# Side-chain swaps in a nanobody against a hemerythrin-like protein

The target is a hemerythrin-like domain-containing protein from Alphaproteobacteria.

Target sequence: MMAISIQSKGFDMSNLTVSDVGVERFNKDHQRLLFYIEEFTRLSARFRLRTPFPDEWDQMDGIFVRLEKYTRVHFKEEEQAMAKRGYPTLPDHHAQHQQLINVLADLRLKVKRREFQAIGAVKSFLQEWITNHINHTDTQYGPYFKTETSRLSPQGRSESLSRFNRI

Starting nanobody (numbered sequentially along the chain, as is the target): QVQLAETGGGLVQPGGARTLSCAASESVLPRYNVGWYRQAPGKPRELVAEISKRGYAYYGDSLKGRFTISRDNAANTVNLQMNNLAPEDTALYYCNALLILSDDAREYWGQGTQVTVSS

Computed backbone of the complex, before any changes:
């Protein structure tokens, strides 16, 4: 086990990690989700020292726009793949996904309203929810994907970078 | 990767002025939020001033009206104009550059330049 430590003091306080879920395309999606959350964390770390600049409010909203769109596409693709494999507790997994989507919409409203007092709670929720969901819920589906054929993965019909450019 | 270099430090008399300059090893500073920090011996590091890539500026409360941060995109520098310097301004001054919403988020620190205000 390799330890990942935070190198920066005061401004760059977390480097989030998540477990391998046993499906490489979803591992890559999870790294992109972490990227957006870490961008929000890095930007918001400045706000312990000062209030946000006007363009930083716009940057936070832009992170949420990307996170919301990316999350919806990723959850849809996960659930479709799990359904094809007969994953037995898909309804419970779907319920967690719907809960996050609803909370993301609520959190984005706080950012659009420029509610400075909420930024710390927004950051904490994003970090905790995503890592807990992936580590405790997503890791359960890996065994159901061990027979996936290469024809579903390598053709790029659902994995092209262009579908994320529309977010 | 990007290296930051501070210039303009040195010895100055009370009431004097200095301009510090932060330059990058690559012509990338216009994309960054850039800040000046300082640390006096035995004291914690403090934020002096910060300027966003769009030119919004912040100044630490203790510096009201004496310091001005500005961006010179043609020169690829960020400058700190310091006026009416006093002994309490003696510190090691650091440049910090932060890039957000790129393919890879980046934050860089310079080595610092000493400003010493004599009595």
């Amino acid at each position: 086990m390799m330890a990942i430590s935070i190198q920066s003091k005061g401004f760059d306080m977390s480097n989030l990690t998540v477990s391998d879920v046993g499906v490489e395309r979803f591992n890559k999606d999870h790294q992109r989700l972490l990227f957006y959350i870490e961008e929000f964390t890095r930007l918001s770390a400045r706000f312990r020292l000062r209030t946000p600049f006007p363009d930083e409010w716009d940057q936070m909203d832009g992170i949420f726009v990307r996170l919301e769109k990316y999350t919806r596409v990723h959850f849809k693709e996960e659930e479709q793949a799990m359904a094809k494999r007969g994953y037995p507790t898909l309804p419970d997994h779907h319920a967690q996904h719907q809960q996050l989507i609803n909370v993301l919409a609520d959190l984005r409203l706080k950012v659009k309203r420029r509610e400075f007092q909420a930024i710390g709670a927004v950051k904490s929720f994003l970090q905790e929810w995503i890592t807990n969901h992936i580590n405790h819920t997503d890791t359960q589906y890996g065994p159901y994907f061990k027979t996936e054929t290469s024809r579903l993965s390598p053709q790029g019909r659902s994995e092209s970078l262009s579908r994320f450019n529309r977010i | 990767q990007v290296q930051l270099a501070e210039t303009g430090g040195g010895l100055v008399q009370p009431g004097g002025a200095r301009t510090l300059s932060c330059a990058a090893s690559e012509s990338v500073l216009p994309r960054y939020n850039v800040g000046w920090y300082r640390q006096a011996p035995g004291k914690p590091r403090e934020l002096v001033a910060e300027i966003s890539k769009r030119g919004y500026a912040y100044y630490g409360d203790s510096l009201k009206g004496r310091f001005t941060i500005s961006r010179d995109n043609a020169a690829n520098t960020v400058n700190l104009q310091m006026n009416n310097l006093a002994p309490e301004d003696t510190a090691l001054y650091y440049c910090n550059a932060l890039l957000i919403l790129s393919d890879d988020a980046r934050e860089y620190w310079g080595q610092g330049t000493q400003v010493t205000v004599s009595s």

All structures and binding changes here are computational predictions, not observations.

## 1. Y58A/L98I

The Y58A/L98I mutant was predicted to bind far less avidly than the starting design, the first baseline. In CDR2, binder Y58 had hydrogen-bonded to the backbone of target L49 and rested against target R50 and F53. In CDR3, L98 had lain against target R42 and R46.

Alanine removes both ring and hydroxyl, while isoleucine moves a branch nearer the backbone. The variant had no reliable pose, and either swap could have been responsible.

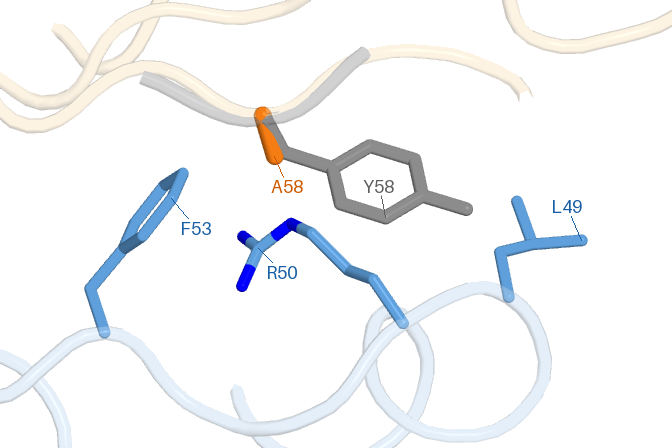
Y58A overlaid on the baseline pose near target L49, R50 and F53, with the old side chain gray, the new one orange and target residues blue. Throughout, dashed lines are the polar contacts of just the one model drawn; the description keeps to bonds found in a majority of the models.

## 2. E50R/D103N

Modelling E50R/D103N suggested much poorer binding. Binder E50, in CDR2, had formed salt bridges with target R46 and R50 and touched F53, whereas D103, in CDR3, had only grazed target F35. An arginine facing two arginines would replace attraction with repulsion. That was a plausible cause, but the swaps came together and gave no dependable pose.

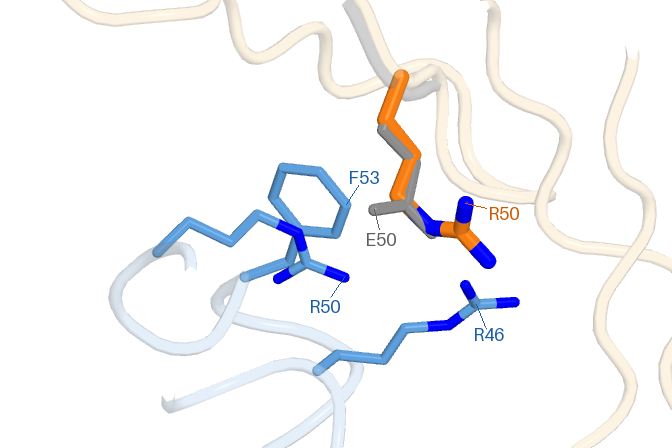
E50R overlaid on the baseline pose, beside target R46, R50 and F53.

## 3. E50W/L98W

For E50W/L98W, the prediction was a severe impairment. Tryptophan can stack on arginine, but it cannot replace the salt bridges of binder E50, and it needs much more room than L98 had occupied against target R42 and R46. With no convincing placement of the binder, lost charge and crowding both remained possible explanations.

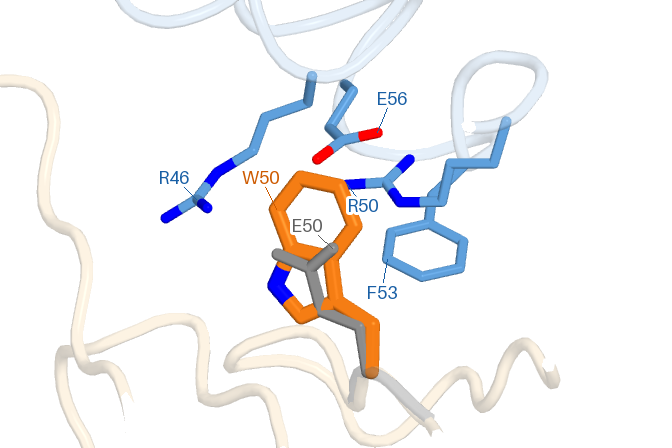
E50W superimposed on the baseline pose among target R46, R50, F53 and E56.

## 4. S52N/S102F

Carrying S52N/S102F, the nanobody was probably a weaker binder than the baseline. Its S52, in CDR2, had sat against target F53 and hydrogen-bonded to D55. Its S102, in CDR3, had merely brushed target F35 and E39. Both swaps enlarged a small side chain, which may have spoiled the fit, although the pose was too uncertain to show where.

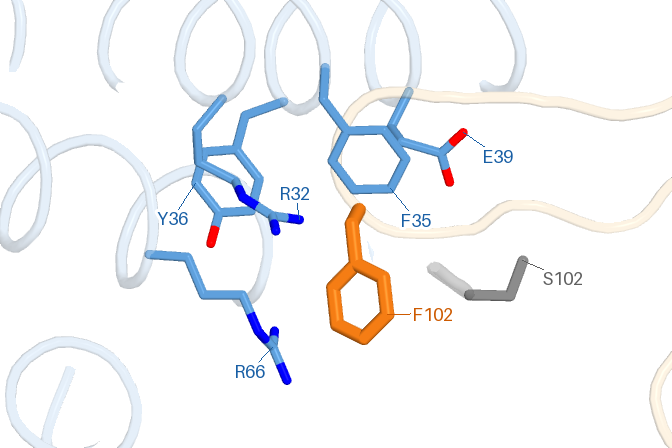
S102F overlaid on the baseline pose near target R32, F35, Y36, E39 and R66.

## 5. S52L/L98D

S52L/L98D was likely to be very detrimental to binding. Leucine at binder position 52 gave up the hydroxyl that had bonded to target D55. Aspartate at 98 might seem a good partner for target R42 and R46, but it offers less nonpolar surface than leucine and is costly to bury. No trustworthy pose emerged to distinguish these effects.

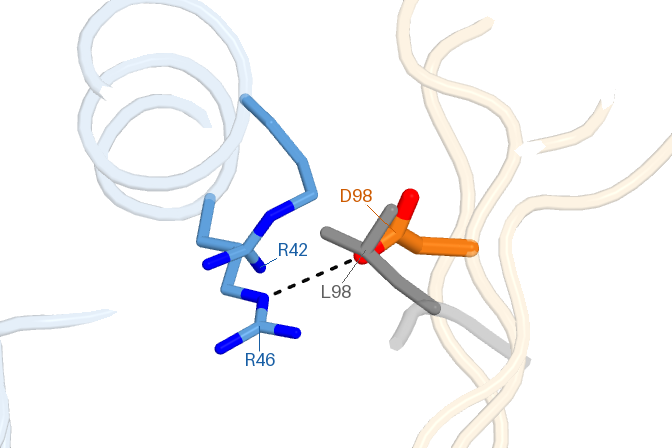
L98D with target R42 and R46.

## 6. E50Y

With E50Y, the binder was expected to hold the target far less firmly, and it could not be placed with confidence. This swap stood alone, so position 50 clearly mattered. Arginine, tryptophan and tyrosine were all larger than glutamate and all lacked its negative charge. The likely lesson was that a compact acid suited the site beside target R46 and R50.

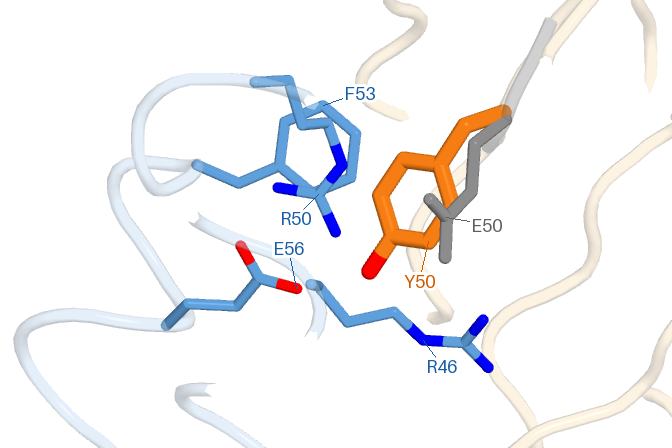
E50Y overlaid on the baseline pose among target R46, R50, F53 and E56.

## 7. I100K

The I100K mutant was predicted to bind less avidly than the baseline. Binder I100, in CDR3, had nestled against target R42 and L43. Lysine would bring a positive charge toward an arginine and a leucine, neither a natural partner. This suggested a preference for a nonpolar residue, though the variant's own pose was unresolved.

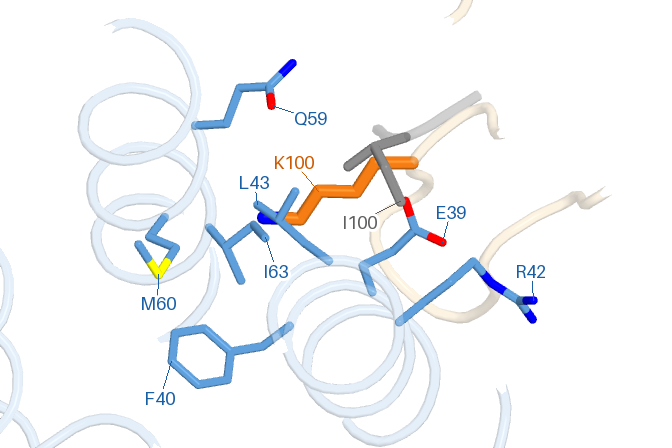
I100K overlaid on the baseline pose, with nearby target residues including E39, R42, L43 and Q59.

## 8. R54Y/D103V

Modelling R54Y/D103V pointed to much poorer binding. Binder R54, in CDR2, had leaned on target D55, and tyrosine removed a positive charge beside that acid. D103 had scarcely reached target F35, so its contacts explained little, although valine might have altered the loop's shape. No reliable pose was found, and neither swap could be singled out.

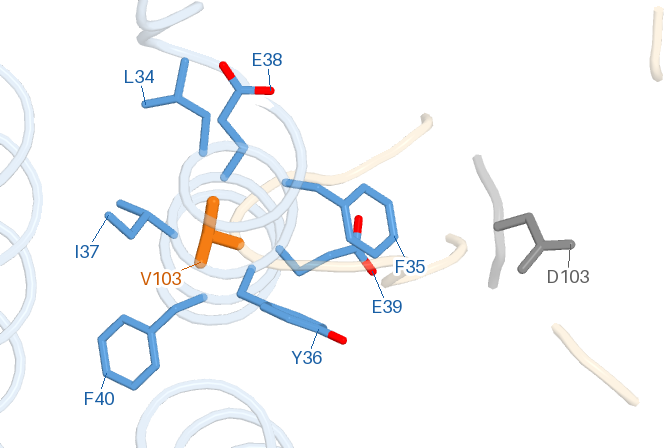
D103V overlaid on the baseline pose beside target residues L34 through F40.

## 9. A105V

A105V was a probable improvement in binding. Binder A105, in CDR3, had only skimmed target F35, E39 and R42, whereas valine packed properly against R42. Arginine has a nonpolar stem beneath its charged tip, and the two added methyl groups plausibly filled spare room alongside it. This variant became the baseline.

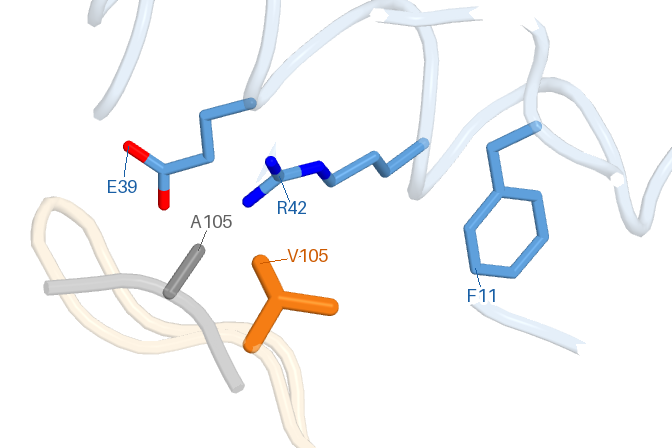
A105V with target F11, E39 and R42.

## 10. A57L/I100L

Carrying A57L/I100L, the nanobody was probably a stronger binder than the baseline. Position 57, in CDR2, made only glancing contact with target F53 before and after. Binder I100 had touched target R42 and L43, with a backbone hydrogen bond to Q59, while L100 lay against D55, E56 and Q59.

The whole pose shifted. Binder N33, in CDR1, gained a hydrogen bond to target D55, and binder L101 and S102 gained backbone hydrogen bonds to target Q59 and R66, respectively. Target R46 lost its hydrogen bond with binder Y37 and its salt bridge with E50, and target D55 lost its bond with binder S52. The gain may have come from this reseating as a whole. Both swaps were carried forward.

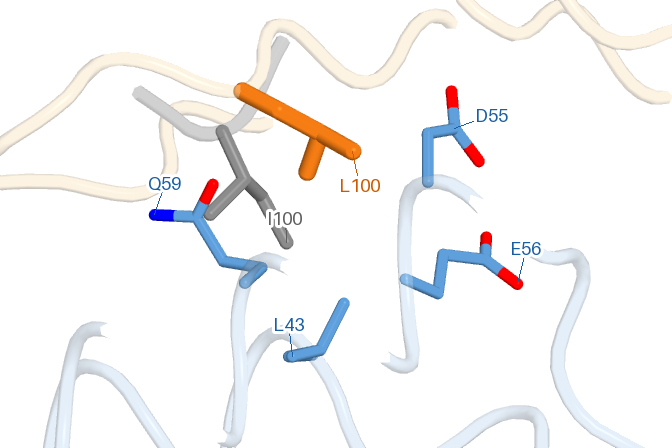
I100L with target L43, D55, E56 and Q59, the previous binder being overlaid on the variant's pose.

## 11. L100I

L100I was likely to be strongly detrimental relative to the new baseline. It restored isoleucine while keeping binder L57, and the well-defined pose disappeared. Leucine at 100 therefore mattered, at least alongside L57. The two isomers are similarly hydrophobic, so shape was the likely reason: leucine branches farther from the backbone and apparently fitted better against target D55, E56 and Q59.

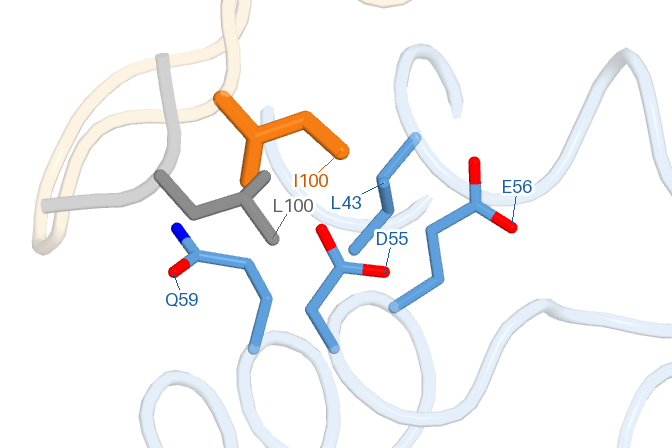
L100I with target L43, D55, E56 and Q59.

## 12. D104Y

With D104Y, the modelled binder held the target much less firmly. Binder D104, in CDR3, had formed a salt bridge with target R42 while sitting close to the like charge of E39. Tyrosine kept the backbone hydrogen bond to target Q59 and lay against F35 and E39, but gave up the salt bridge.

The pose moved, and binder V105 lost its packing on target E39 and its backbone bond to R42. Binder E50 and N96 gained polar links to target R46, and binder D103 reached target Y36. These gains apparently could not make up for the looser hold around R42.

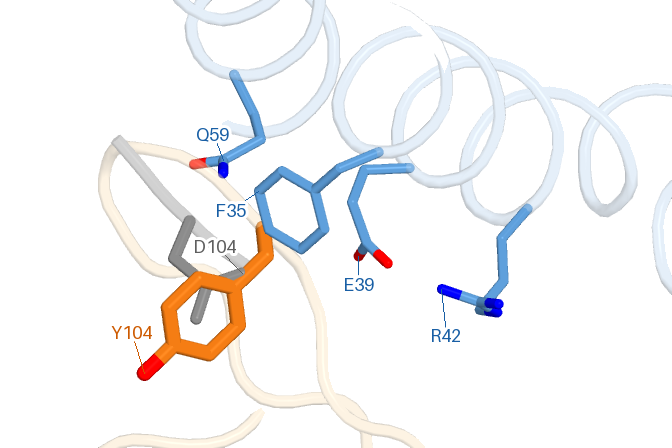
D104Y with target F35, E39, R42 and Q59.

## 13. E107Y

The E107Y mutant was predicted to bind more avidly than the baseline. Binder E107, in CDR3, had formed a salt bridge with target R46. Tyrosine instead packed against target F11 and R42 and hydrogen-bonded to the F11 backbone.

As the pose adjusted, framework residue Y37 of the binder settled against target F11 and L49, and binder L98 reached target E56. Here, aromatic packing with a backbone bond seemed to be worth more than the salt bridge. This variant became the baseline.

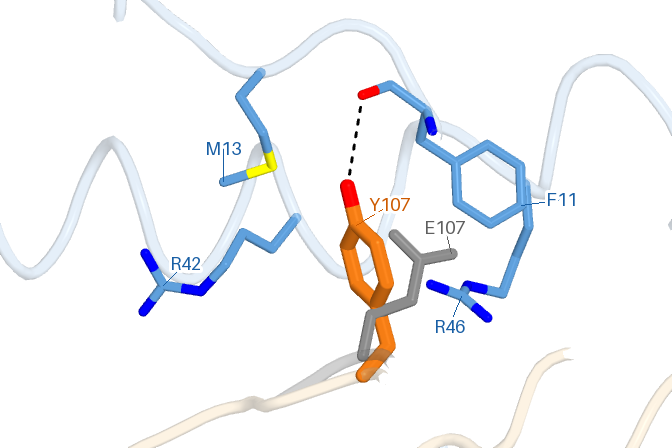
E107Y with target F11, M13, R42 and R46, the previous binder being overlaid on the variant's pose.

## 14. Y56F/Y58F

Modelling Y56F/Y58F suggested much poorer binding, although only two CDR2 hydroxyls were removed. Both rings kept their partners: target F53 and P54 for binder position 56, and target R50 and F53 for position 58.

The hydrogen bond from binder Y58 to the target L49 backbone was lost, however. Binder L98 also left target E56, and binder D104 moved away from target E39. The missing hydrogen bond was an appealing explanation, but Y56F could also have contributed.

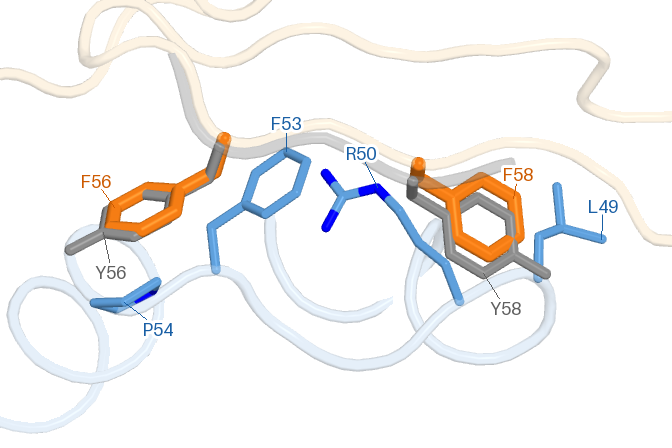
Y56F and Y58F with target L49, R50, F53 and P54.

## 15. L98E

L98E brought a large predicted impairment and left no credible pose. Binder L98 had been resting on target R46 and E56, so glutamate would face an acid as well as a base while giving up nonpolar contact. Variants with isoleucine, tryptophan or aspartate here had also fared badly, though each carried a second swap. All were consistent with a site that favored leucine's shape and nonpolar character.

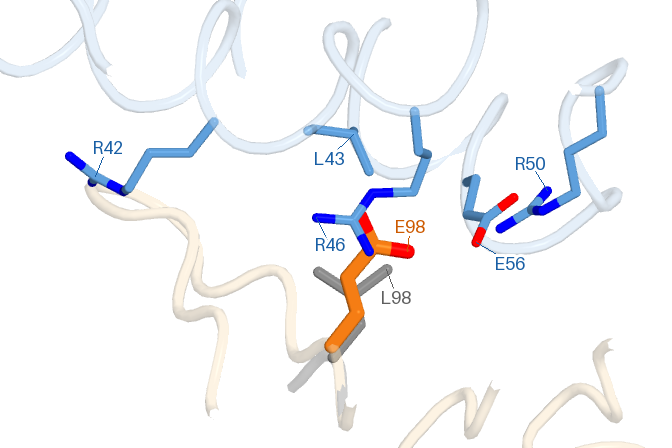
L98E overlaid on the baseline pose among target R42, L43, R46, R50 and E56.

## 16. Y56F/Y107W

Carrying Y56F/Y107W, the nanobody was probably a far weaker binder than the baseline. Binder F56 still lay against target F53 and P54. W107 spread across target K9, F11, R42 and R46, but lacked tyrosine's hydrogen bond to the F11 backbone.

That bond might have mattered more than the broader contact. However, Y56F was also present in variant 14 and was never tried alone, so it could have contributed to both losses despite its unchanged packing.

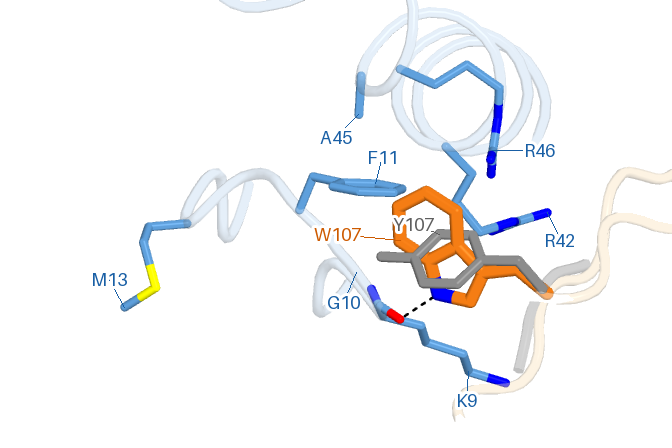
Y107W with nearby target residues including K9, F11, R42 and R46.

## The resulting design

The best design was variant 13, carrying A57L/I100L/A105V/E107Y. It had a confidently modelled interface and was predicted to bind far better than the starting nanobody.

Final sequence: QVQLAETGGGLVQPGGARTLSCAASESVLPRYNVGWYRQAPGKPRELVAEISKRGYLYYGDSLKGRFTISRDNAANTVNLQMNNLAPEDTALYYCNALLLLSDDVRYYWGQGTQVTVSS

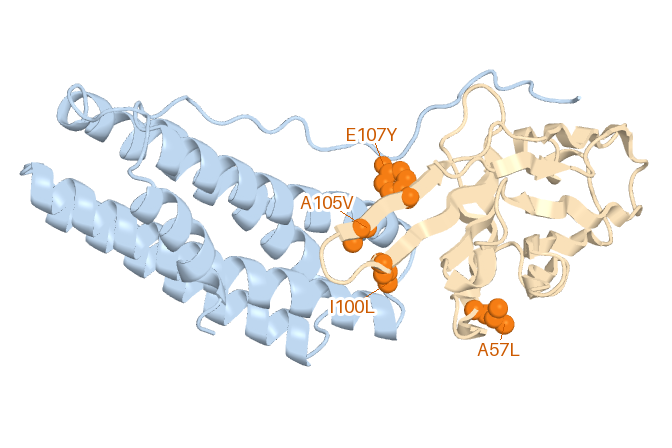
The whole final complex, with the target pale blue, the binder pale orange and side chains that differ from the start shown as orange spheres.

## What this target wants from a binder

Around target L49, R50, F53 and P54, the predictions favored a compact acid at binder position 50 and tyrosines at 56 and 58. E50 paired with target R50, and Y58 bonded to the L49 backbone. Small S52 was also worth retaining, although it was only changed in paired swaps.

Along the target's helices, they favored closely fitting aliphatic residues in CDR3: L98 against target R46 and E56, L100 against D55, E56 and Q59, and V105 against E39, R42, L43 and Q59. Binder D104 supplied an acid for target R42. At target F11, they favored binder Y107, which combined packing with a backbone hydrogen bond and was supported by framework Y37 and W109.

The predictions argued against aromatic or basic residues at binder position 50, charge at 98 or 100, isoleucine in place of L100, tyrosine at 104, and removing both CDR2 tyrosine hydroxyls at 56 and 58. On this arginine-rich surface, acids were favored only at particular sites, and elsewhere side-chain shape seemed to count for more.